# Substitutions in a minibinder against a bacterial N-acetyltransferase

Target N-acetyltransferase: MHIRPATDTDIPQLVEVWERGSLIAHDFIPASYWRGQREAMAEQYLPAAETYVIVGSDGESPAGFLSLMDSRVAALFVEPEAQGRGLGRELLRHAMTLRDSLDLQVYQKNETAVQFYKRQGFVVTDNCTDPNTGEAEYVMAWSQQASG

Starting binder: SLEELLEALKELFKDDPKLMKLIANHIKQSKLFKEKIEELLKKYSKEEVKEMFEEHKEELKEAHKEGKIPKGVEIKMKFKGENITLKLRPPWGN

This is the structural model for those sequences.
């Protein structure tokens, strides 16, 4: 498994990974919300992000991805069948090499993701509400420690 | 009539159809903003509500051109002496 920048040809697979991941992790939000966003994700949002994919030996089929918008981790998704192998940590560690600090918003009900980010050194800095879904979120942040 | 407003907005933003798709998607999918717009349409015409968007059209176009909408942007629009906040937030689902 290795990490590379996404290309436009990855976008259809990234939309699939994003949708499947969202449907599983966010079952407290109607499936129609995620399915209704596919076109916008493919055409507007993924092309505008700085995205890195993690791929296997064939180098072509992303098993997961991370999208950055400045310092924000906008998205981090791994295929369900590929979960439990540390791929999310590898993607996040890659983003940490690219930024002095990272921030994100994560649904409070997604307890698995909240604990994952805490284990990676993120701390909760605020609470907010996603205006799209009405669901409560944490704002979380991470920063490089200065070395003396 | 949310659909009638969306049709009027299509005409307003016909010079930037990608921006119109983003706006329409947020209006239809944002629970809190959709509810607010539906409240306004009970009291005011679609043309009156459209004028709120028209007043801020250039601000929205500039945010789009600068790549700010995929990062999330908050536009405070004036309507009848009140500020109505449009939070354009992508459905990243992190």
């Amino acid at each position: 498994m290795h990490i590379r920048p996404a290309t436009d040809t990855d976008i259809p697979q990234l939309v699939e990974v994003w949708e499947r991941g969202s449907l599983i992790a966010h079952d407290f939000i109607p499936a129609s919300y995620w399915r209704g966003q596919r076109e916008a994700m493919a055409e507007q949002y993924l092309p505008a992000a700085e995205t890195y994919v993690i791929v296997g030996s064939d180098g072509e089929s992303p098993a997961g991805f991370l999208s950055l918008m400045d310092s924000r981790v906008a998205a981090l998704f791994v295929e369900p069948e590929a979960q439990g192998r540390g791929l999310g940590r590898e993607l996040l560690r890659h983003a940490m090499t690219l930024r002095d600090s990272l921030d994100l918003q994560v649904y409070q009900k997604n307890e698995t993701a909240v604990q994952f980010y805490k284990r990676q050194g993120f701390v909760v800095t605020d609470n907010c509400t996603d205006p799209n879904t009405g669901e409560a979120e944490y704002v979380m942040a991470w920063s490089q420690q200065a070395s003396g | 009539s949310l659909e009638e407003l969306l049709e009027a907005l299509k005409e307003l933003f016909k010079d930037d159809p990608k921006l119109m798709k983003l706006i329409a998607n947020h209006i239809k999918q944002s629970k809190l903003f959709k509810e607010k717009i539906e409240e306004l349409l009970k009291k005011y015409s679609k043309e009156e509500v459209k004028e709120m968007f028209e007043e801020h059209k250039e601000e929205l176009k500039e945010a789009h051109k600068e790549g700010k909408i995929p990062k999330g942007v908050e536009i405070k629009m004036k309507f009848k002496g009140e500020n109505i906040t449009l939070k354009l937030r992508p459905p990243w689902g992190n």

Every structure and outcome here came from computation, and none was checked by experiment.

Mutant 1. With p.Pro90Leu and p.Trp92Lys in its C-terminal loop, the binder was predicted to underperform the running best, then the starting design. Trp92 had nestled among the target's Met41, Tyr45, Leu46, Ala74 and Ala75, its backbone hydrogen-bonded to Trp18. Lysine left this largely nonpolar pocket for a salt bridge with Glu137, probably a poor trade. Leu90 kept proline's contact with target Tyr45 and added Met69, but its effect could not be separated.

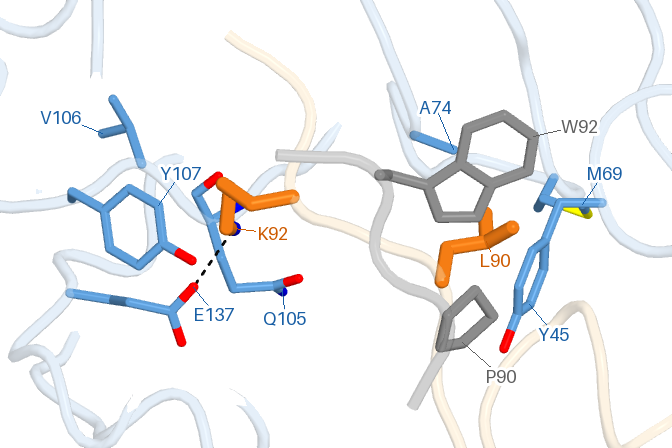
Close-up of p.Trp92Lys and p.Pro90Leu near target Tyr45, Met69 and Glu137, with old side chains gray, new ones orange and target residues blue. Throughout, dashed lines are the polar contacts of just the one model drawn; the text goes by what most predictions agree on, which may be fewer bonds.

Mutant 2. Were p.Leu22Lys and p.Gly93Glu adopted, the target was expected to be held far more weakly. Leu22, in the binder's second helix, had rested against target Gln44 and Tyr45, while the backbone of loop residue Gly93 had hydrogen-bonded to target His26. The mutant could not be placed reliably on the target, so contacts offered no explanation, although either site might accommodate a long, charged side chain badly.

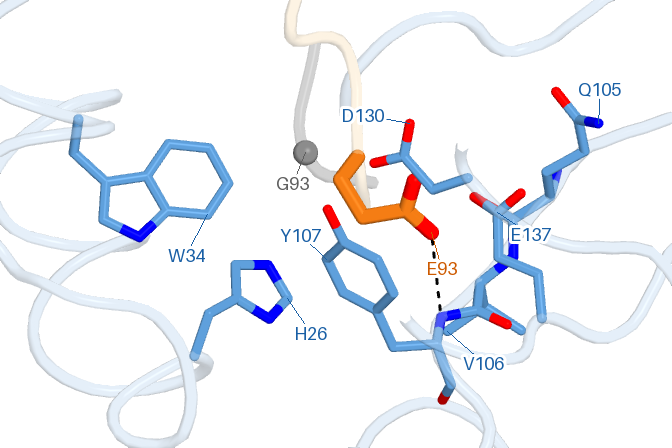
Close-up of p.Gly93Glu with target His26, Trp34, Tyr107 and Glu137.

Mutant 3. Against the running best, p.Trp92Tyr came out about even in predicted binding. Tyrosine retained the backbone bond to target Trp18 and the packing against Met41, Tyr45, Ala74 and Ala75. It no longer reached Leu46, Ala49, Ser67 or Met69, but gained a hydrogen bond to the Tyr45 backbone, which may have compensated for its smaller ring. Trp92 stayed.

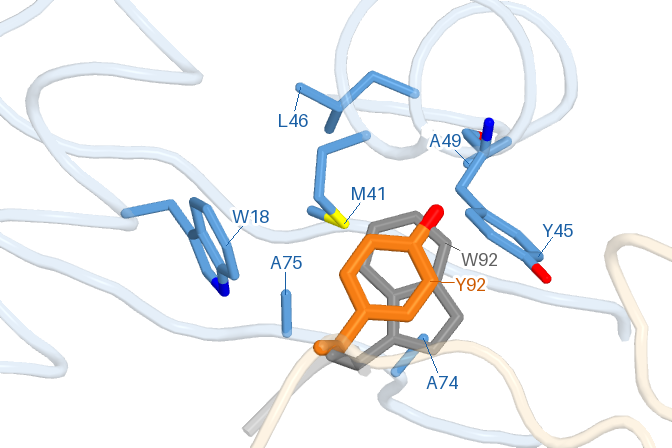
Close-up of p.Trp92Tyr with target Trp18, Met41, Tyr45, Ala74 and Ala75.

Mutant 4. If p.Leu32Glu and p.Asn94Gln were made, predicted binding was better. In the binder's third helix, Glu32 met target Pro131 just as leucine had. At the C-terminus, Gln94 kept asparagine's hydrogen bonds to target Tyr117 and the Val73 backbone, and added bonds to the backbones of Ala74 and Tyr107. The longer amide plausibly fitted better, though neither substitution was tried alone. Both were carried forward.

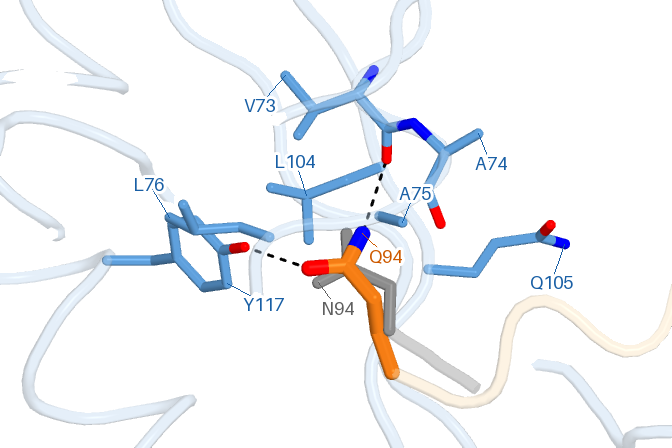
Close-up of p.Asn94Gln with target Val73, Ala74, Ala75 and Tyr117.

Mutant 5. The computed outcome of p.Lys71Asp was a loss of binding. In a binder loop, Lys71 had lain against target Met69 and Asp70 and formed a salt bridge with the latter. Aspartate paired with target Arg72 instead, but lost the Asp70 contact. The two salt bridges were apparently not interchangeable, perhaps because the short acidic side chain also brought a like charge near Asp70.

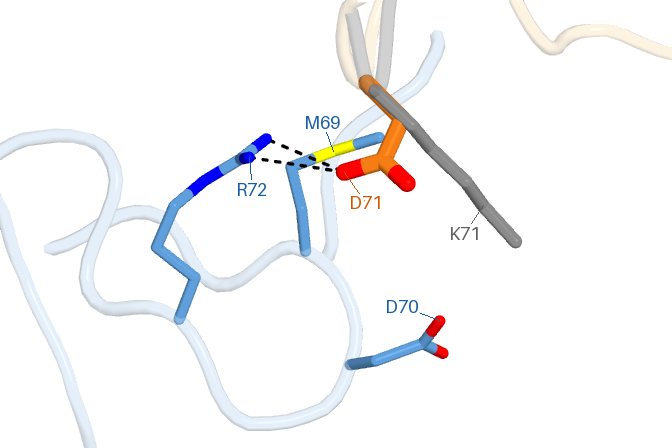
Close-up of p.Lys71Asp with target Met69, Asp70 and Arg72.

Mutant 6. The predicted verdict on p.Gln29Glu with p.Lys71Gly was much worsened binding. In the binder's second helix, Glu29 still touched target Tyr33 but lost glutamine's contact with Gln37. Gly71 kept only a backbone bond to target Arg72, giving up the Met69 packing and the Asp70 salt bridge. This again suggested that the lysine mattered, although the new charge at position 29 could have shared the blame.

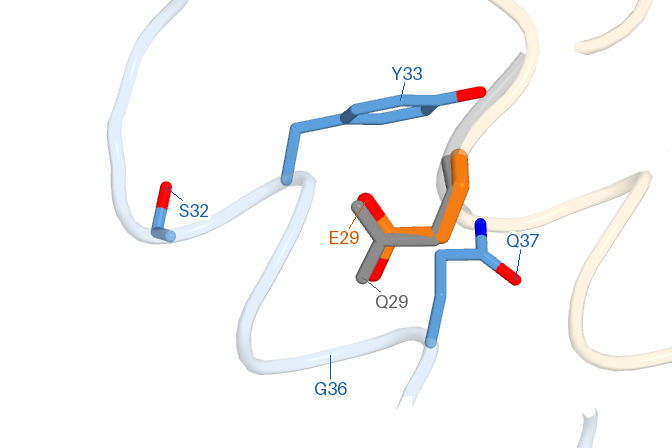
Close-up of p.Gln29Glu with target Tyr33, Gly36 and Gln37.

Mutant 7. With p.Gln29His in place, the binder appeared in the model to outbind the running best. Histidine preserved the contacts with target Tyr33 and Gln37 and added Gly36. Glycine leaves an open patch on a helix, which a flat ring may cover well. Next door, binder Ser30 switched its hydrogen bond from the target's Pro131 backbone to Asn132. His29 joined the running best.

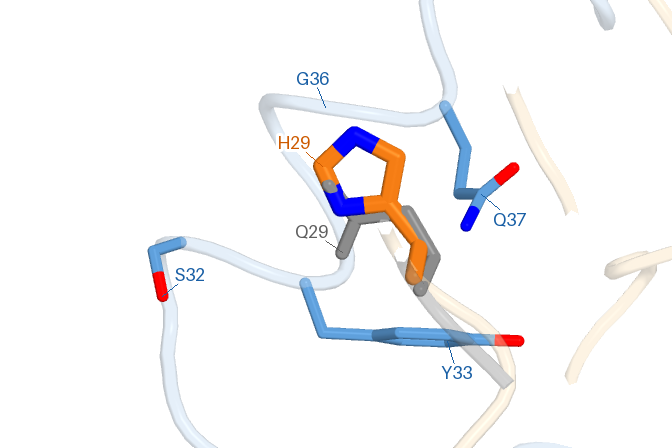
Close-up of p.Gln29His with target Ser32, Tyr33, Gly36 and Gln37.

Mutant 8. Were p.Asn25Lys and p.Trp92Phe adopted, the modelled hold on the target would be far weaker. Asn25, in the binder's second helix, had hydrogen-bonded to target Gln37. Lysine bonded to the Gly36 backbone instead, and binder His29 lost its contact with that glycine. Phe92 retained most of tryptophan's pocket contacts. Since tyrosine had been tolerated there, position 25 was the likelier culprit, but phenylalanine's lack of a polar group might also have mattered.

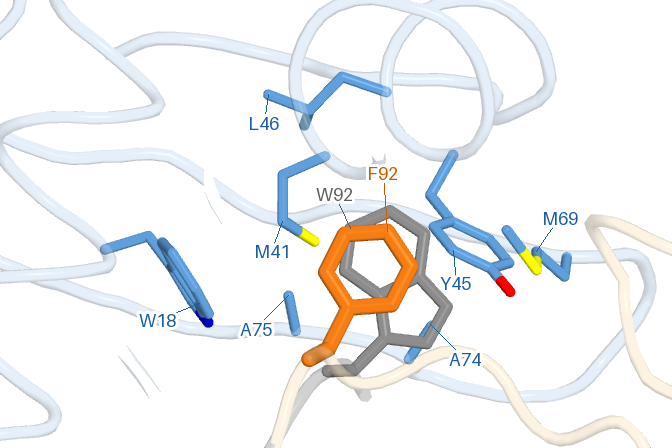
Close-up of p.Trp92Phe with target Trp18, Met41, Tyr45 and Leu46.

Mutant 9. Between p.His26Gln and the running best, the predicted advantage went to the running best. His26, also in the binder's second helix, had only grazed target Tyr45 and Asn132, and glutamine grazed Asn132 alone. Such faint contacts explained little. Binder His29 came away from target Gly36 and binder Arg89 stopped packing against Asn132, so the effect may have been indirect.

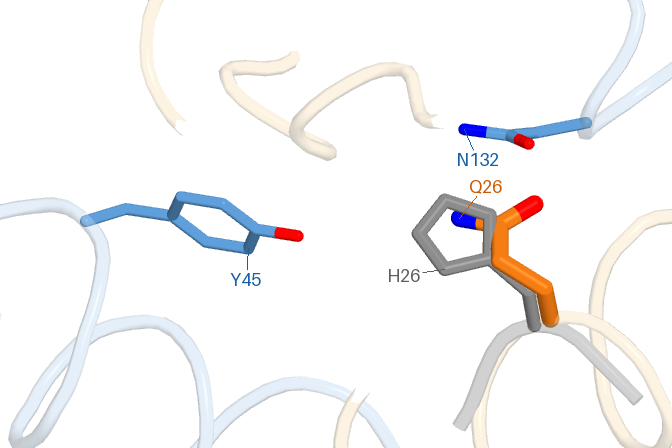
Close-up of p.His26Gln with target Tyr45 and Asn132.

Mutant 10. If p.Gly93Val and p.Gln94Ser were made, binding was predicted to be poorer. Val93 found target Trp34, Tyr107 and the Ala74 backbone, but lost glycine's bond to His26. The short Ser94 still bonded to target Val73 and Tyr117, yet gave up packing against Ala74, Ala75 and Val106. Binder Trp92 also lost its bond to Trp18, suggesting that the pair had shifted the tail into a less favorable position.

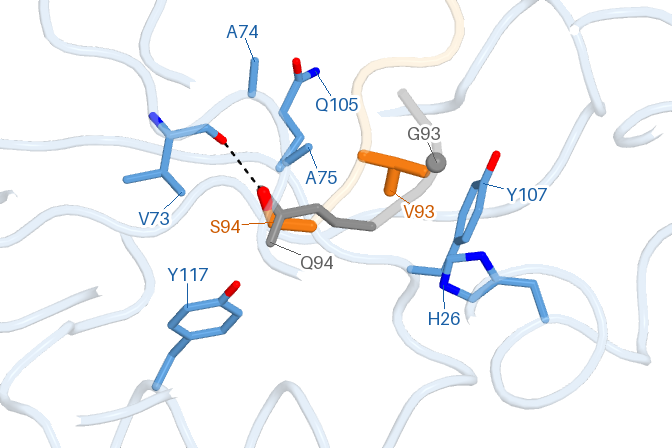
Close-up of p.Gln94Ser and p.Gly93Val with target His26, Val73, Ala74, Tyr107 and Tyr117.

Mutant 11. The expected outcome of p.Asn25Leu with p.Pro90Phe was a large loss of binding. Leucine, unable to hydrogen-bond through its side chain, merely brushed target Gln37 and its surroundings. Phe90 lay against target Tyr45 as proline had, while binder Arg89 slipped off Pro131. The missing Gln37 bond, the loss of proline's stiffness in the loop, or both could have been responsible.

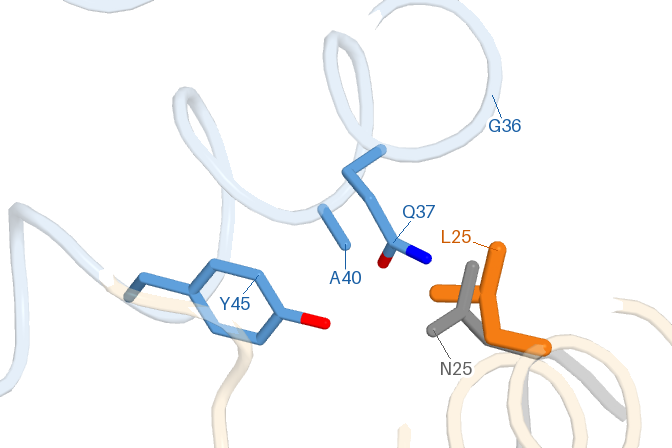
Close-up of p.Asn25Leu with target Gly36, Gln37, Ala40 and Tyr45.

Mutant 12. The predicted verdict on p.His64Tyr with p.Pro70His was improved binding. His64, in the binder's fourth helix, had scarcely reached target Gln44, whereas the longer tyrosine hydrogen-bonded to it. In the nearby loop, Pro70 had touched only target Ala48, and histidine extended that contact to Gln44 and Tyr45. Either could have helped secure this target helix, and both entered the running best.

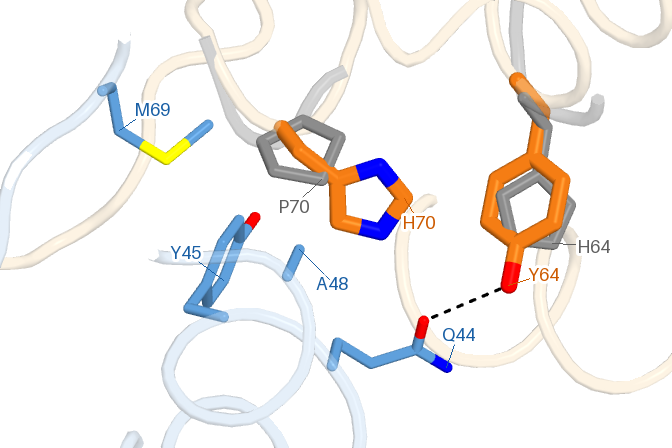
Close-up of p.Pro70His and p.His64Tyr with target Gln44, Tyr45 and Ala48.

Mutant 13. With p.His70Trp and p.Arg89Lys in place, the binder was computed to fall short of the running best. Trp70 kept histidine's contacts and reached target Met69, which binder Lys71 no longer touched. In the C-terminal loop, Lys89 reproduced arginine's contacts, including salt bridges to target Asp130 and Glu137. The contacts gave no clear cause, though tryptophan may have crowded its neighbor, or lysine may have paired less well with the two acids.

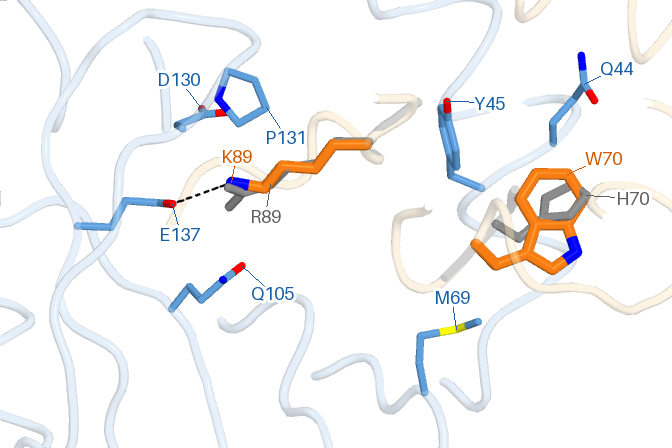
Close-up of p.Arg89Lys and p.His70Trp with target Tyr45, Met69, Asp130 and Glu137.

Mutant 14. Were p.Lys18Gly adopted, the target was expected to be held about as tightly. Lys18, in the binder's second helix, had hydrogen-bonded to target Gln44 through its backbone, and glycine made only marginal contact. Neither that bond nor the lysine side chain seemed to contribute much. The running best kept Lys18.

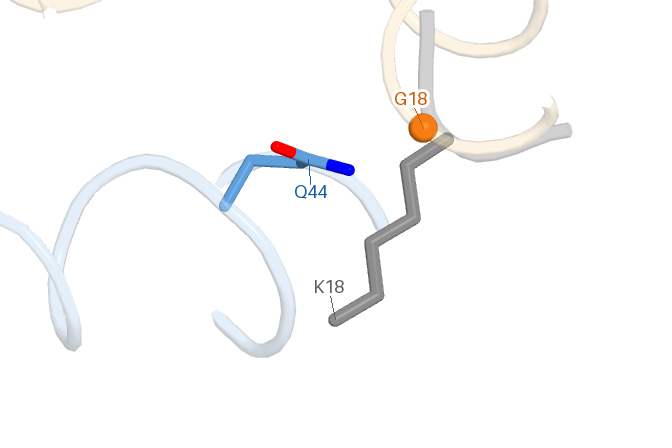
Close-up of p.Lys18Gly with target Gln44.

Mutant 15. Comparing p.Asn25Asp plus p.Pro91Arg with the running best, predicted binding strongly favored the running best. Binder Asn25 had bonded to target Gln37, and Pro91, in the C-terminal loop, had fitted against Gln37, Met41 and Tyr45. No trustworthy arrangement of the complex emerged, so the cause remained uncertain. Both substitutions put charge at previously neutral contacts, and arginine was also much bulkier and more flexible than proline.

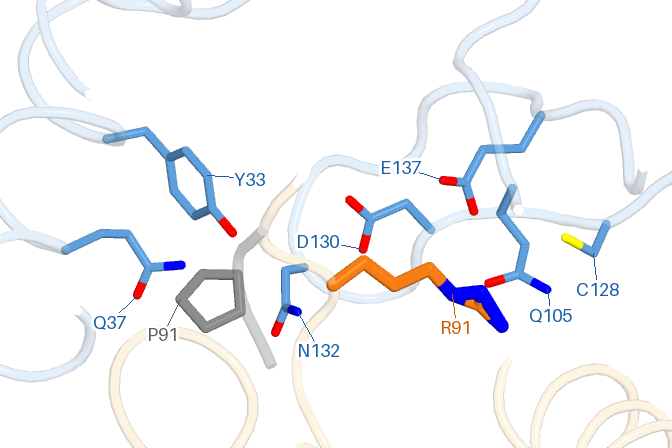
Close-up of p.Pro91Arg with target Tyr33, Gln37, Asp130 and Glu137.

Mutant 16. If p.His70Lys was made, predicted binding was comparable. Lysine kept the contact with target Ala48 but lost those with Gln44 and Tyr45. The extra packing by histidine therefore seemed dispensable, hinting, without proving, that binder Tyr64 had supplied much of the gain in mutant 12. His70 was retained.

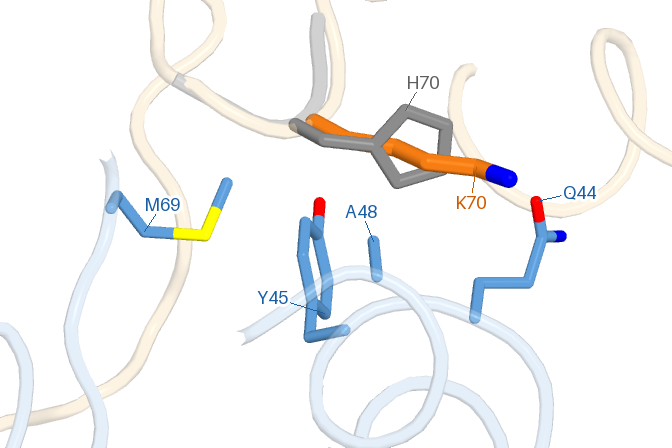
Close-up of p.His70Lys with target Gln44, Tyr45 and Ala48.

Mutant 17. The modelled outcome of p.Lys18Pro with p.Gln94Tyr was a steep loss of binding. Pro18 preserved the backbone bond to target Gln44, although proline can distort a helix. Tyr94 lay against target Leu76, Phe77 and Ala113, abandoning all of glutamine's hydrogen bonds. Losing that polar network was a plausible cause, but the two substitutions could not be disentangled.

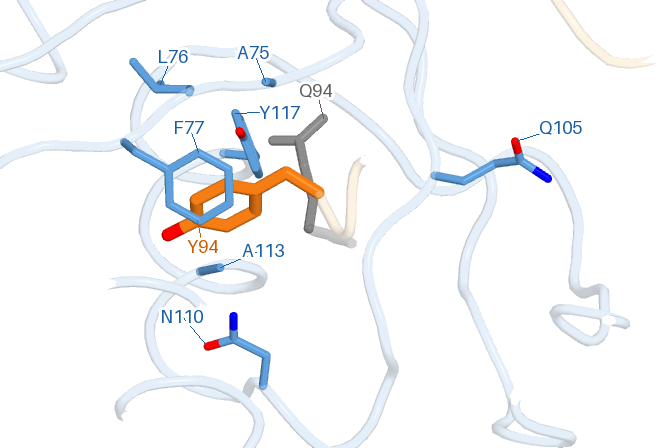
Close-up of p.Gln94Tyr with target Ala75, Leu76, Phe77, Ala113 and Tyr117.

The best design overall was mutant 12, which carried p.Gln29His, p.Leu32Glu, p.His64Tyr, p.Pro70His and p.Asn94Gln. It was predicted to bind far better than the starting design, with a confidently modelled interface.

Final binder: SLEELLEALKELFKDDPKLMKLIANHIKHSKEFKEKIEELLKKYSKEEVKEMFEEHKEELKEAYKEGKIHKGVEIKMKFKGENITLKLRPPWGQ

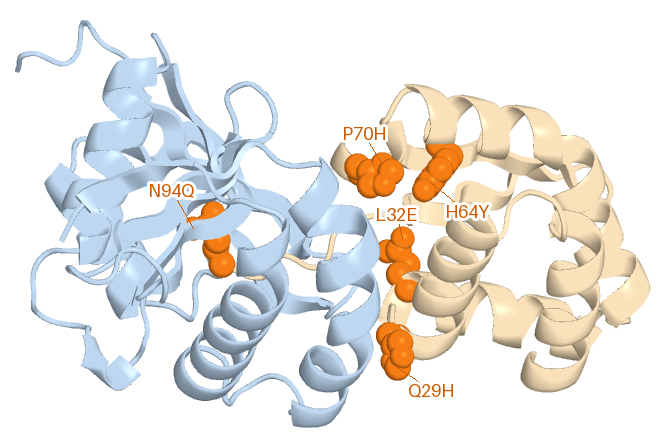
The whole final complex, with the target pale blue, the binder pale orange and side chains that differ from the start shown as orange spheres.

Against this target, the predictions favored a binder tail that combined nonpolar packing with hydrogen bonds. Prolines at 90 and 91 lay against target Tyr45, and tryptophan or tyrosine at 92 occupied the pocket by Met41, Ala74 and Ala75. Glycine at 93 bonded to target His26, and glutamine at 94 reached Tyr117 and the backbones of Val73, Ala74 and Tyr107.

Along the target helices, the predictions favored binder His29 against Tyr33 and Gly36, with Leu22 on Gln44 and Tyr45, Asn25 bonded to Gln37, Tyr64 bonded to Gln44, and His26 left in place. Basic binder residues met the target's acids: Lys71 at Asp70, Arg89 at Asp130 and Glu137, and the never-varied Lys21 at Glu39 and Glu43. Binder residues 31 and 32 held the target's Pro131–Asn132 loop largely through backbone bonds. Position 18 tolerated glycine, and position 70 tolerated lysine.

The clearest changes to avoid were aspartate at 71 and glutamine at 26, each of which lowered predicted binding on its own. The predictions also disfavored replacing Asn25 or either tail proline, adding charge at 22 or 91–93, and putting serine or tyrosine at 94, although all of that evidence came from paired substitutions.